# Nanobody substitutions at a basic and aromatic patch of mouse Tldc2

The surface in question on mouse TLD domain-containing protein 2 (Tldc2) is formed by short helical segments and the loops around them. It is rich in arginine, with acidic, aromatic and leucine side chains interspersed.

Target sequence: MEDTLSGEEGEEEEEEEPAPAPAPQDPVEPQLTEASQVLGASEIKQLSLHLPPRVTGHPWSLVFCTSRDGFSLRRLYRQMEGHSGPVLLLLRDQDGQMFGAFSSSAIRLSKGFYGTGETFLFSFSPQLKVFKWTGHNSFFVKGDLDSLMMGSGSGQFGLWLDGDLYHGGSYPCATFNNEVLARREQFCIKELEAWVLS

Starting nanobody (VHH) sequence: EVQLLESGGGEVQPGGSLRLSCAASGFTFSYYEIHWYRQAPGKQREWVSTIYSGGSTFYAESVKGRFTISRDNAKNTLYLQMSSLRAEDTAVYYCAVDEMDSSGKYWGYWGQGTLVTVKP

Predicted starting complex, target first:
């Protein structure tokens, strides 16, 4: 009777197939509830072209930012409660590099990796690069008490954030076949923003 | 039960100094980062500063160089030393912690606040 299915996953995703309103199908510029301190209008427009169709036409709502809410991963988890996603994480490091991730679902504490292949990493250096799912594994997002990881394989993480949301790292990983997202593998965050796209 | 009690607020002239305290109980104080927030009348509550158990500190840009956060783990007390105070610093100041329960869920706790008034 205890068939081991992959987490509680897909069943929630199946209920995400509502009949959408007849919204425009061409790219509509995203509506942000407030200005981003990480990306400007040009970068936002470029990134929006790579988002899955299910978020098109939905405003981006800022749920967390380090300058307003504090440098704390635990605070980020707290602010994520009540949201199911999807989420954009936008980062600017102390070197001025812009990068981040799209998560198919909300950022939360988890026992193992969760999410779907809609998840991707991205960087601007200076032009946008998007690193989509390779299909080699399903290690999309994992939230630990004192770290957040996105993308894995061979003991390295595509994006790793420390519990202080100040220290982080990026390595190529099997999940996304990404490049290092920042200038170096280790970086210090100047601003992190979490946006819910629903 | 988690309790946070701020004290040390009062009236001060511009350029003056105050030291706020936050007495904490009901959780293992030394394990958690602890925060100061403030709320001016008619405005949203805003983050001021954070101190981690290992001593690392972070500050909002508006207070850098003027405010110093510190903690005394033996006394379960958080401090905020405020100097070079400005009219814009007038607010109720709160300490806050997010404590994790046994199921891994965080619960937010706030003190009742202490009022700082910087007279023009």
């Amino acid at each position: 009777m205890e068939d081991t299915l992959s987490g509680e996953e897909g069943e929630e995703e199946e209920e995400e197939e509502p009949a959408p309103a007849p919204a425009p199908q061409d790219p509509v510029e995203p509506q942000l509830t407030e200005a981003s301190q990480v990306l400007g209008a040009s970068e936002i427009k470029q990134l929006s072209l790579h988002l899955p169709p299910r978020v098109t036409g939905h405003p981006w709502s800022l749920v967390f930012c380090t300058s307003r809410d504090g440098f704390s991963l635990r605070r980020l988890y707290r602010q994520m409660e009540g949201h199911s996603g999807p989420v954009l994480l936008l980062l600017r490091d102390q070197d001025g590099q812009m990068f981040g991730a799209f998560s198919s679902s909300a950022i939360r504490l988890s026992k193992g990796f969760y999410g779907t292949g809609e998840t991707f990493l991205f960087s601007f250096s200076p032009q946008l690069k998007v690193f989509k799912w390779t299909g080699h594994n399903s290690f999309f997002v994992k939230g630990d008490l004192d770290s957040l990881m996105m993308g894995s394989g061979s003991g390295q993480f595509g994006l790793w954030l420390d519990g202080d949301l100040y220290h982080g790292g990026s390595y190529p990983c099997a999940t996304f076949n990404n490049e290092v997202l920042a200038r170096r593998e280790q970086f210090c965050i100047k601003e992190l923003e979490a946006w819910v796209l629903s | 039960e988690v309790q946070l009690l701020e004290s040390g607020g009062g009236e001060v002239q511009p350029g003056g100094s105050l030291r706020l305290s936050c007495a904490a109980s009901g959780f293992t104080f030394s394990y958690y980062e602890i925060h100061w927030y403030r709320q001016a009348p008619g405005k949203q509550r805003e983050w001021v500063s954070t101190i981690y158990s290992g001593g690392s500190t972070f500050y909002a840009e508006s207070v850098k160089g003027r405010f110093t956060i510190s903690r005394d783990n033996a006394k379960n007390t958080l401090y905020l030393q405020m100097s070079s105070l400005r009219a814009e610093d007038t607010a109720v100041y709160y300490c806050a912690v997010d404590e994790m329960d046994s199921s891994g869920k965080y619960w937010g706790y706030w003190g009742q606040g202490t009022l700082v008034t910087v007279k023009p």

All structures and changes in binding described here are computational predictions, and none has been checked by experiment. Residues are numbered sequentially along each chain, without an antibody numbering scheme. Each mutant is made from and compared with the template, meaning the best design up to that point.

## 1. G108N

With asparagine replacing glycine in CDR3, the nanobody is expected to be a weaker binder. Neither it nor the starting design can be placed reliably on the target, so contacts cannot explain the difference. The starting design remains the template.

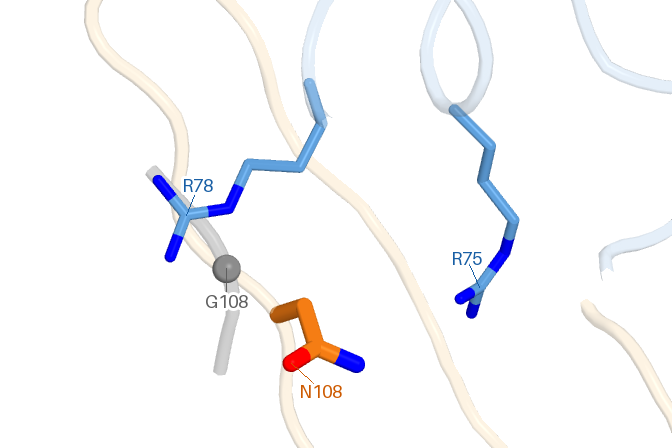
G108N near target R75 and R78, with the old side chain in gray, the new one in orange and target residues in blue. Each close-up shows one of several predicted models, with close polar atoms joined by dashes; a bond that most other predictions lack is treated as absent in the text.

## 2. D98W

Exchanging this CDR3 aspartate for tryptophan is expected to give a weaker binder. A small acid becomes a bulky aromatic, but the binding geometry is uncertain before and after, leaving the cause open. D98 stays.

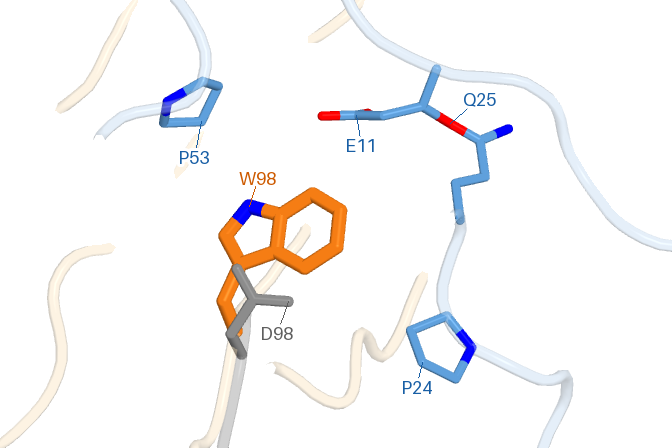
D98W with target E11, P24, Q25 and P53, the template superimposed on the mutant's pose.

## 3. G108A

The mutant with alanine at CDR3 position 108 is expected to be a weaker binder. It adds only a methyl group, and there is no dependable model of the complex to show why that matters. The template is unchanged.

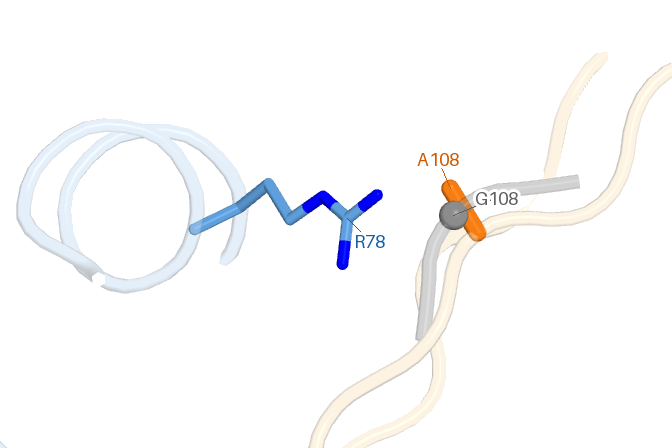
G108A shown with target R78.

## 4. G108S

Serine at the same position is expected to make a stronger binder. The nanobody now adopts a well-defined placement, in which S108 hydrogen-bonds to target R78. Since alanine and asparagine both fare worse than glycine, the benefit may require a polar group on a very short side chain. G108S becomes the template.

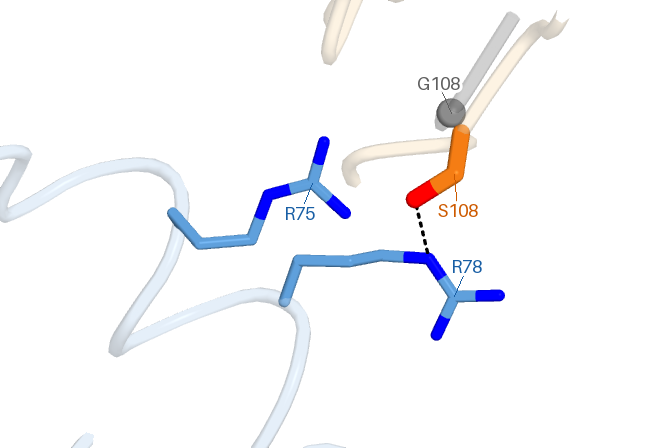
G108S shown with target R75 and R78.

## 5. F58M

With methionine in place of this CDR2 phenylalanine, the mutant is expected to bind about as well as the template. F58 rests against target F71, D164 and Y166, whereas methionine keeps only the aromatic partners.

Elsewhere, binder Q44 gains packing and a hydrogen bond with target R68. The binder loses its E33 salt bridge to target R74, its Y37 hydrogen bond to target R75 and its Y106 packing against target Y77. These changes may offset one another, and the substitution is not kept.

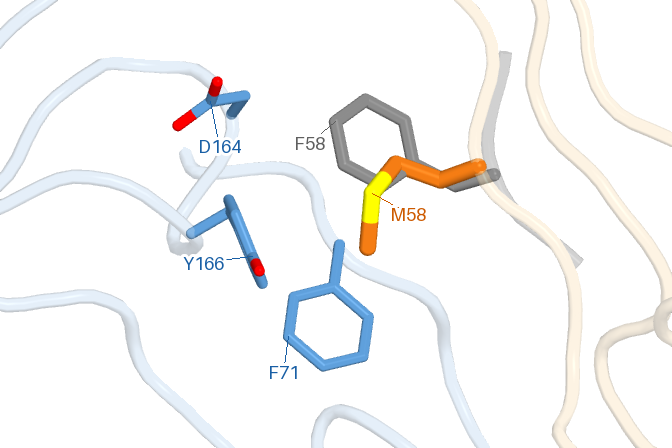
F58M shown with target F71, D164 and Y166.

## 6. Y106K

Lysine in place of this CDR3 tyrosine is expected to produce a much weaker binder. Y106 lies against target R74, Y77 and L109 and hydrogen-bonds to R74, while the mutant has no reliable placement. Lysine probably fails to replace the ring's broad surface, and it brings positive charge toward an already basic helix. The template keeps Y106.

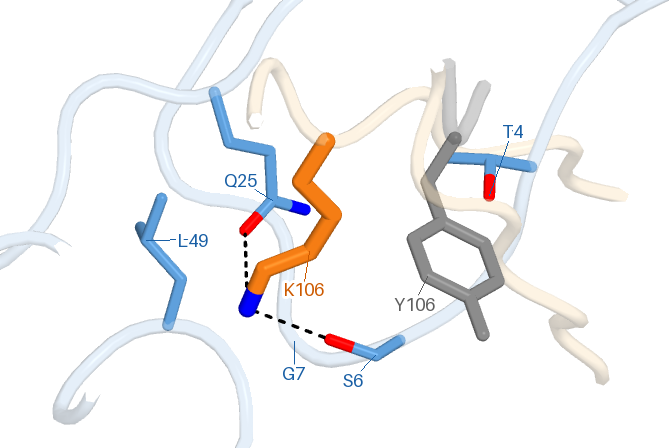
Y106K with target T4, S6, G7, Q25 and L49, the template superimposed on the mutant's pose.

## 7. Y52N

Changing this CDR2 tyrosine to asparagine yields what is expected to be a much weaker binder. Y52 hydrogen-bonds to the backbone of target F71 and G163 and leans on target D164. With asparagine, the arrangement of the complex becomes uncertain, plausibly because the shorter side chain cannot reach those backbone groups. Y52 is retained.

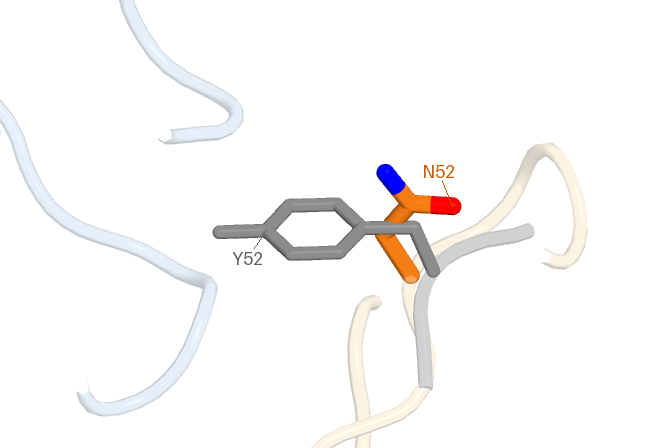
Y52N in close-up, with no target residue near enough to be drawn.

## 8. Y106F

The mutant carrying phenylalanine at CDR3 position 106 is expected to be a much stronger binder. Removing the hydroxyl costs the hydrogen bond to target R74, but the ring still touches target R74, Y77 and L109 and now also meets R78 and L145. The F106 backbone hydrogen-bonds to target R78, and binder D98 gains packing against target R75.

A likely reading is that the less polar ring settles better among the leucines and the aliphatic stems of the arginines. The template becomes Y106F/G108S.

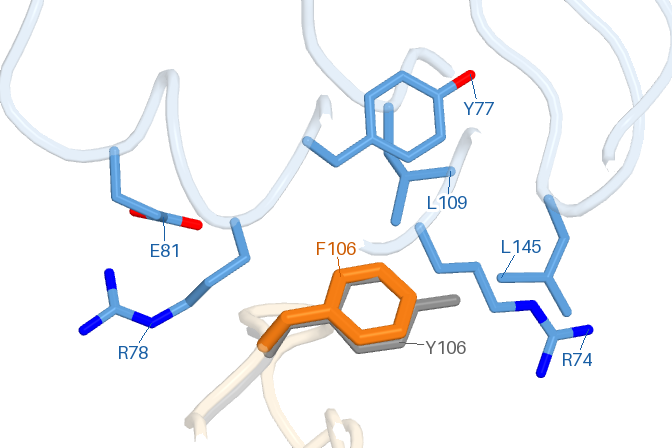
Y106F shown with target R74, Y77, R78, E81, L109 and L145.

## 9. F58E

A much weaker binder is expected when glutamate takes CDR2 position 58. In the current template, F58 contacts target D164 and Y166. Glutamate still touches Y166 but puts its negative charge beside D164, and that repulsion probably contributes to the decline.

Binder D98 and W110 also stop packing against target R75, and binder K105 loses its salt bridge to target E81. New contacts from binder Q44, Y52 and F106 apparently do not compensate. The substitution is set aside.

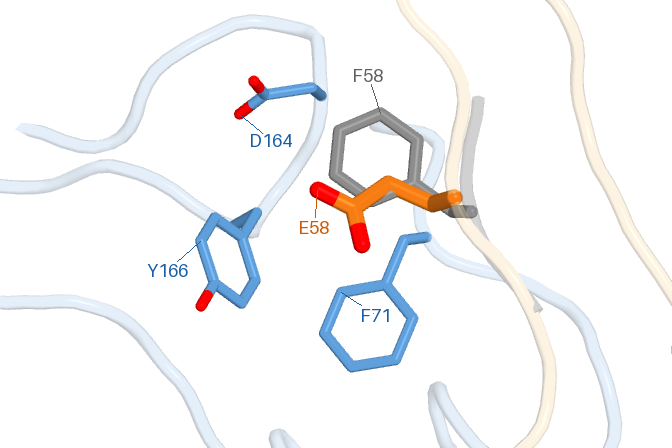
F58E shown with target F71, D164 and Y166.

## 10. Y52S

Serine at CDR2 position 52 is expected to make the nanobody a much weaker binder. Tyrosine reaches the backbone of target F71 and G163 and covers D164, whereas the serine mutant cannot be positioned with confidence. Together with Y52N, this suggests that a polar group is insufficient without the ring's length and packing surface. The template keeps its tyrosine.

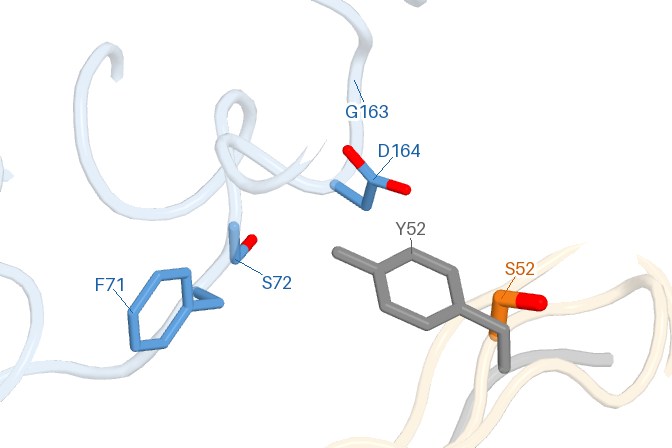
Y52S shown with target F71, S72, G163 and D164.

## 11. D98W

On the Y106F/G108S template, tryptophan at CDR3 position 98 is expected to give a much weaker binder. This time the aspartate has a visible role, lying against target R75 and forming a salt bridge with it. Tryptophan cannot supply that charge pairing and may be too bulky, and the mutant has no clear binding mode. D98 again stays.

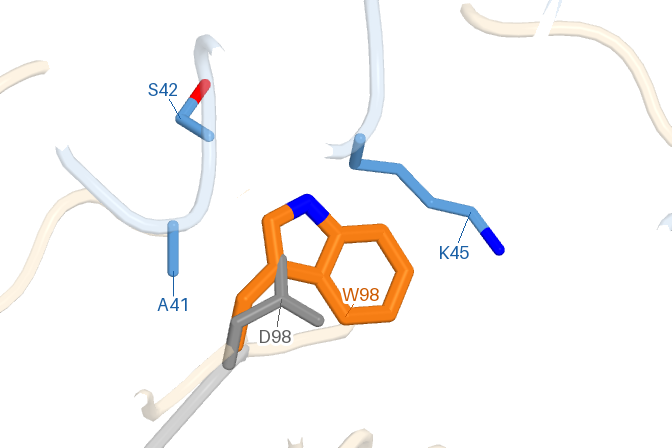
D98W with target A41, S42 and K45, the template superimposed on the mutant's pose.

## 12. F58L

With leucine at CDR2 position 58, the mutant is expected to be a stronger binder. The side chain keeps its contact with target Y166 and trades target D164 for F71. Binder W47 gains a main-chain hydrogen bond with target S67 and loses its packing against target D69. The binder also gives up the K105 salt bridge to target E81 and a hydrogen bond that S108 makes to target R75 in the template.

A compact hydrophobic residue seems to suit these aromatic neighbours. However, methionine reaches the same partners on an earlier template without benefit, so contacts explain the gain only in part. F58L is carried forward.

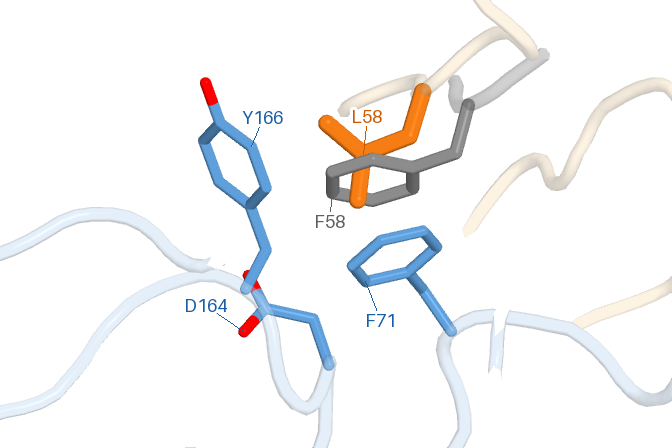
F58L shown with target F71, D164 and Y166.

## 13. D98Y

Substituting tyrosine at CDR3 position 98 is expected to leave a much weaker binder. The aspartate that pairs with target R75 is gone, and no trustworthy placement remains. As with tryptophan, lost charge and added bulk are both plausible causes and cannot be separated. The template is unchanged.

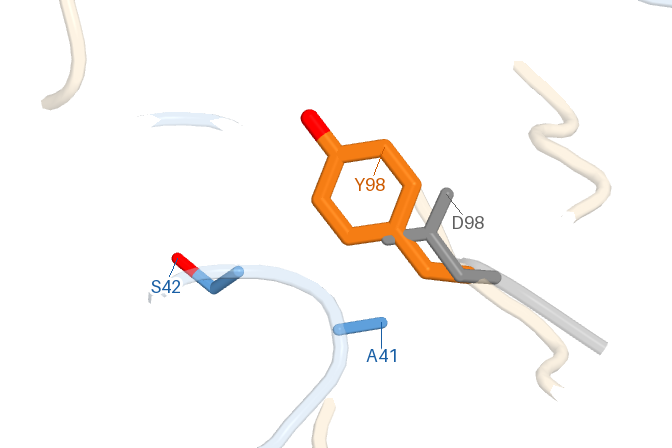
D98Y with target A41 and S42, the template superimposed on the mutant's pose.

## 14. F106D

The mutant with aspartate at CDR3 position 106 is expected to be a much weaker binder. F106 nestles among target R74, Y77, R78 and L145, and without it the complex is poorly defined. An acid might seem a natural partner for the arginines, but the results for both aspartate and lysine suggest that this spot depends on a broad nonpolar surface. F106 is retained.

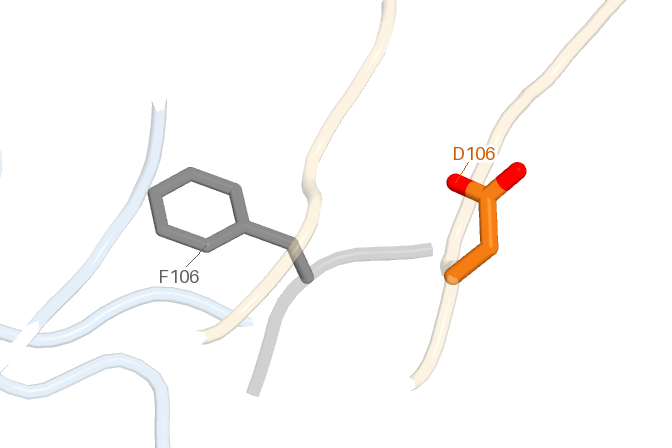
F106D with the template superimposed on the mutant's pose and no target residue near enough to be drawn.

## The resulting design

The best design is F58L/Y106F/G108S. It is expected to be a much stronger binder than the starting nanobody, and its interface is modelled with confidence.

Final sequence: EVQLLESGGGEVQPGGSLRLSCAASGFTFSYYEIHWYRQAPGKQREWVSTIYSGGSTLYAESVKGRFTISRDNAKNTLYLQMSSLRAEDTAVYYCAVDEMDSSGKFWSYWGQGTLVTVKP

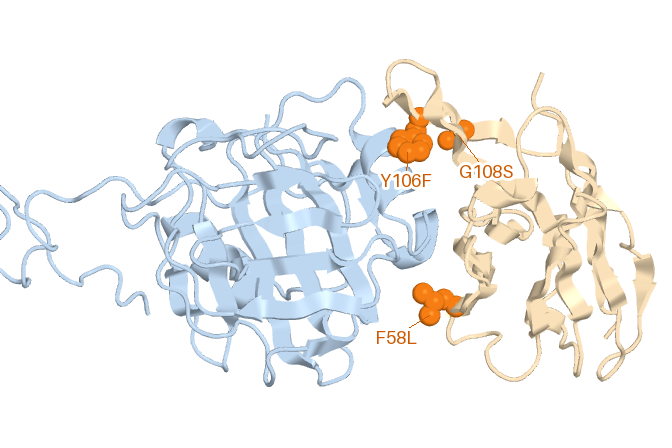
The whole complex, with Tldc2 in pale blue, the nanobody in pale orange and the F58L/Y106F/G108S side chains as orange spheres.

## What Tldc2 wants from a binder

Along the target helix bearing R74, R75, Y77 and R78, the predictions favor a nonpolar aromatic ring at binder position 106 and aspartate at 98 to pair with R75. Serine is the preferred residue tested at binder position 108, although its hydrogen bonds do not persist in the final model. Binder W110 and M100 add packing against target R75 and L145, respectively.

At the neighbouring loops, the predictions favor tyrosine at binder position 52, reaching the backbone of target F71, and leucine at 58, against target F71 and Y166. Binder E33 and framework residues Y37, Q44 and W47 engage the target stretch from S67 to S72, though their importance is untested. Also untested are binder R45 and K105, which sit near the like charges of target R75 and R78.

In the binder, the predictions argue against charged residues at 106, bulky aromatics at 98, short polar side chains at 52, alanine or asparagine at 108, and an acid at 58 beside target D164.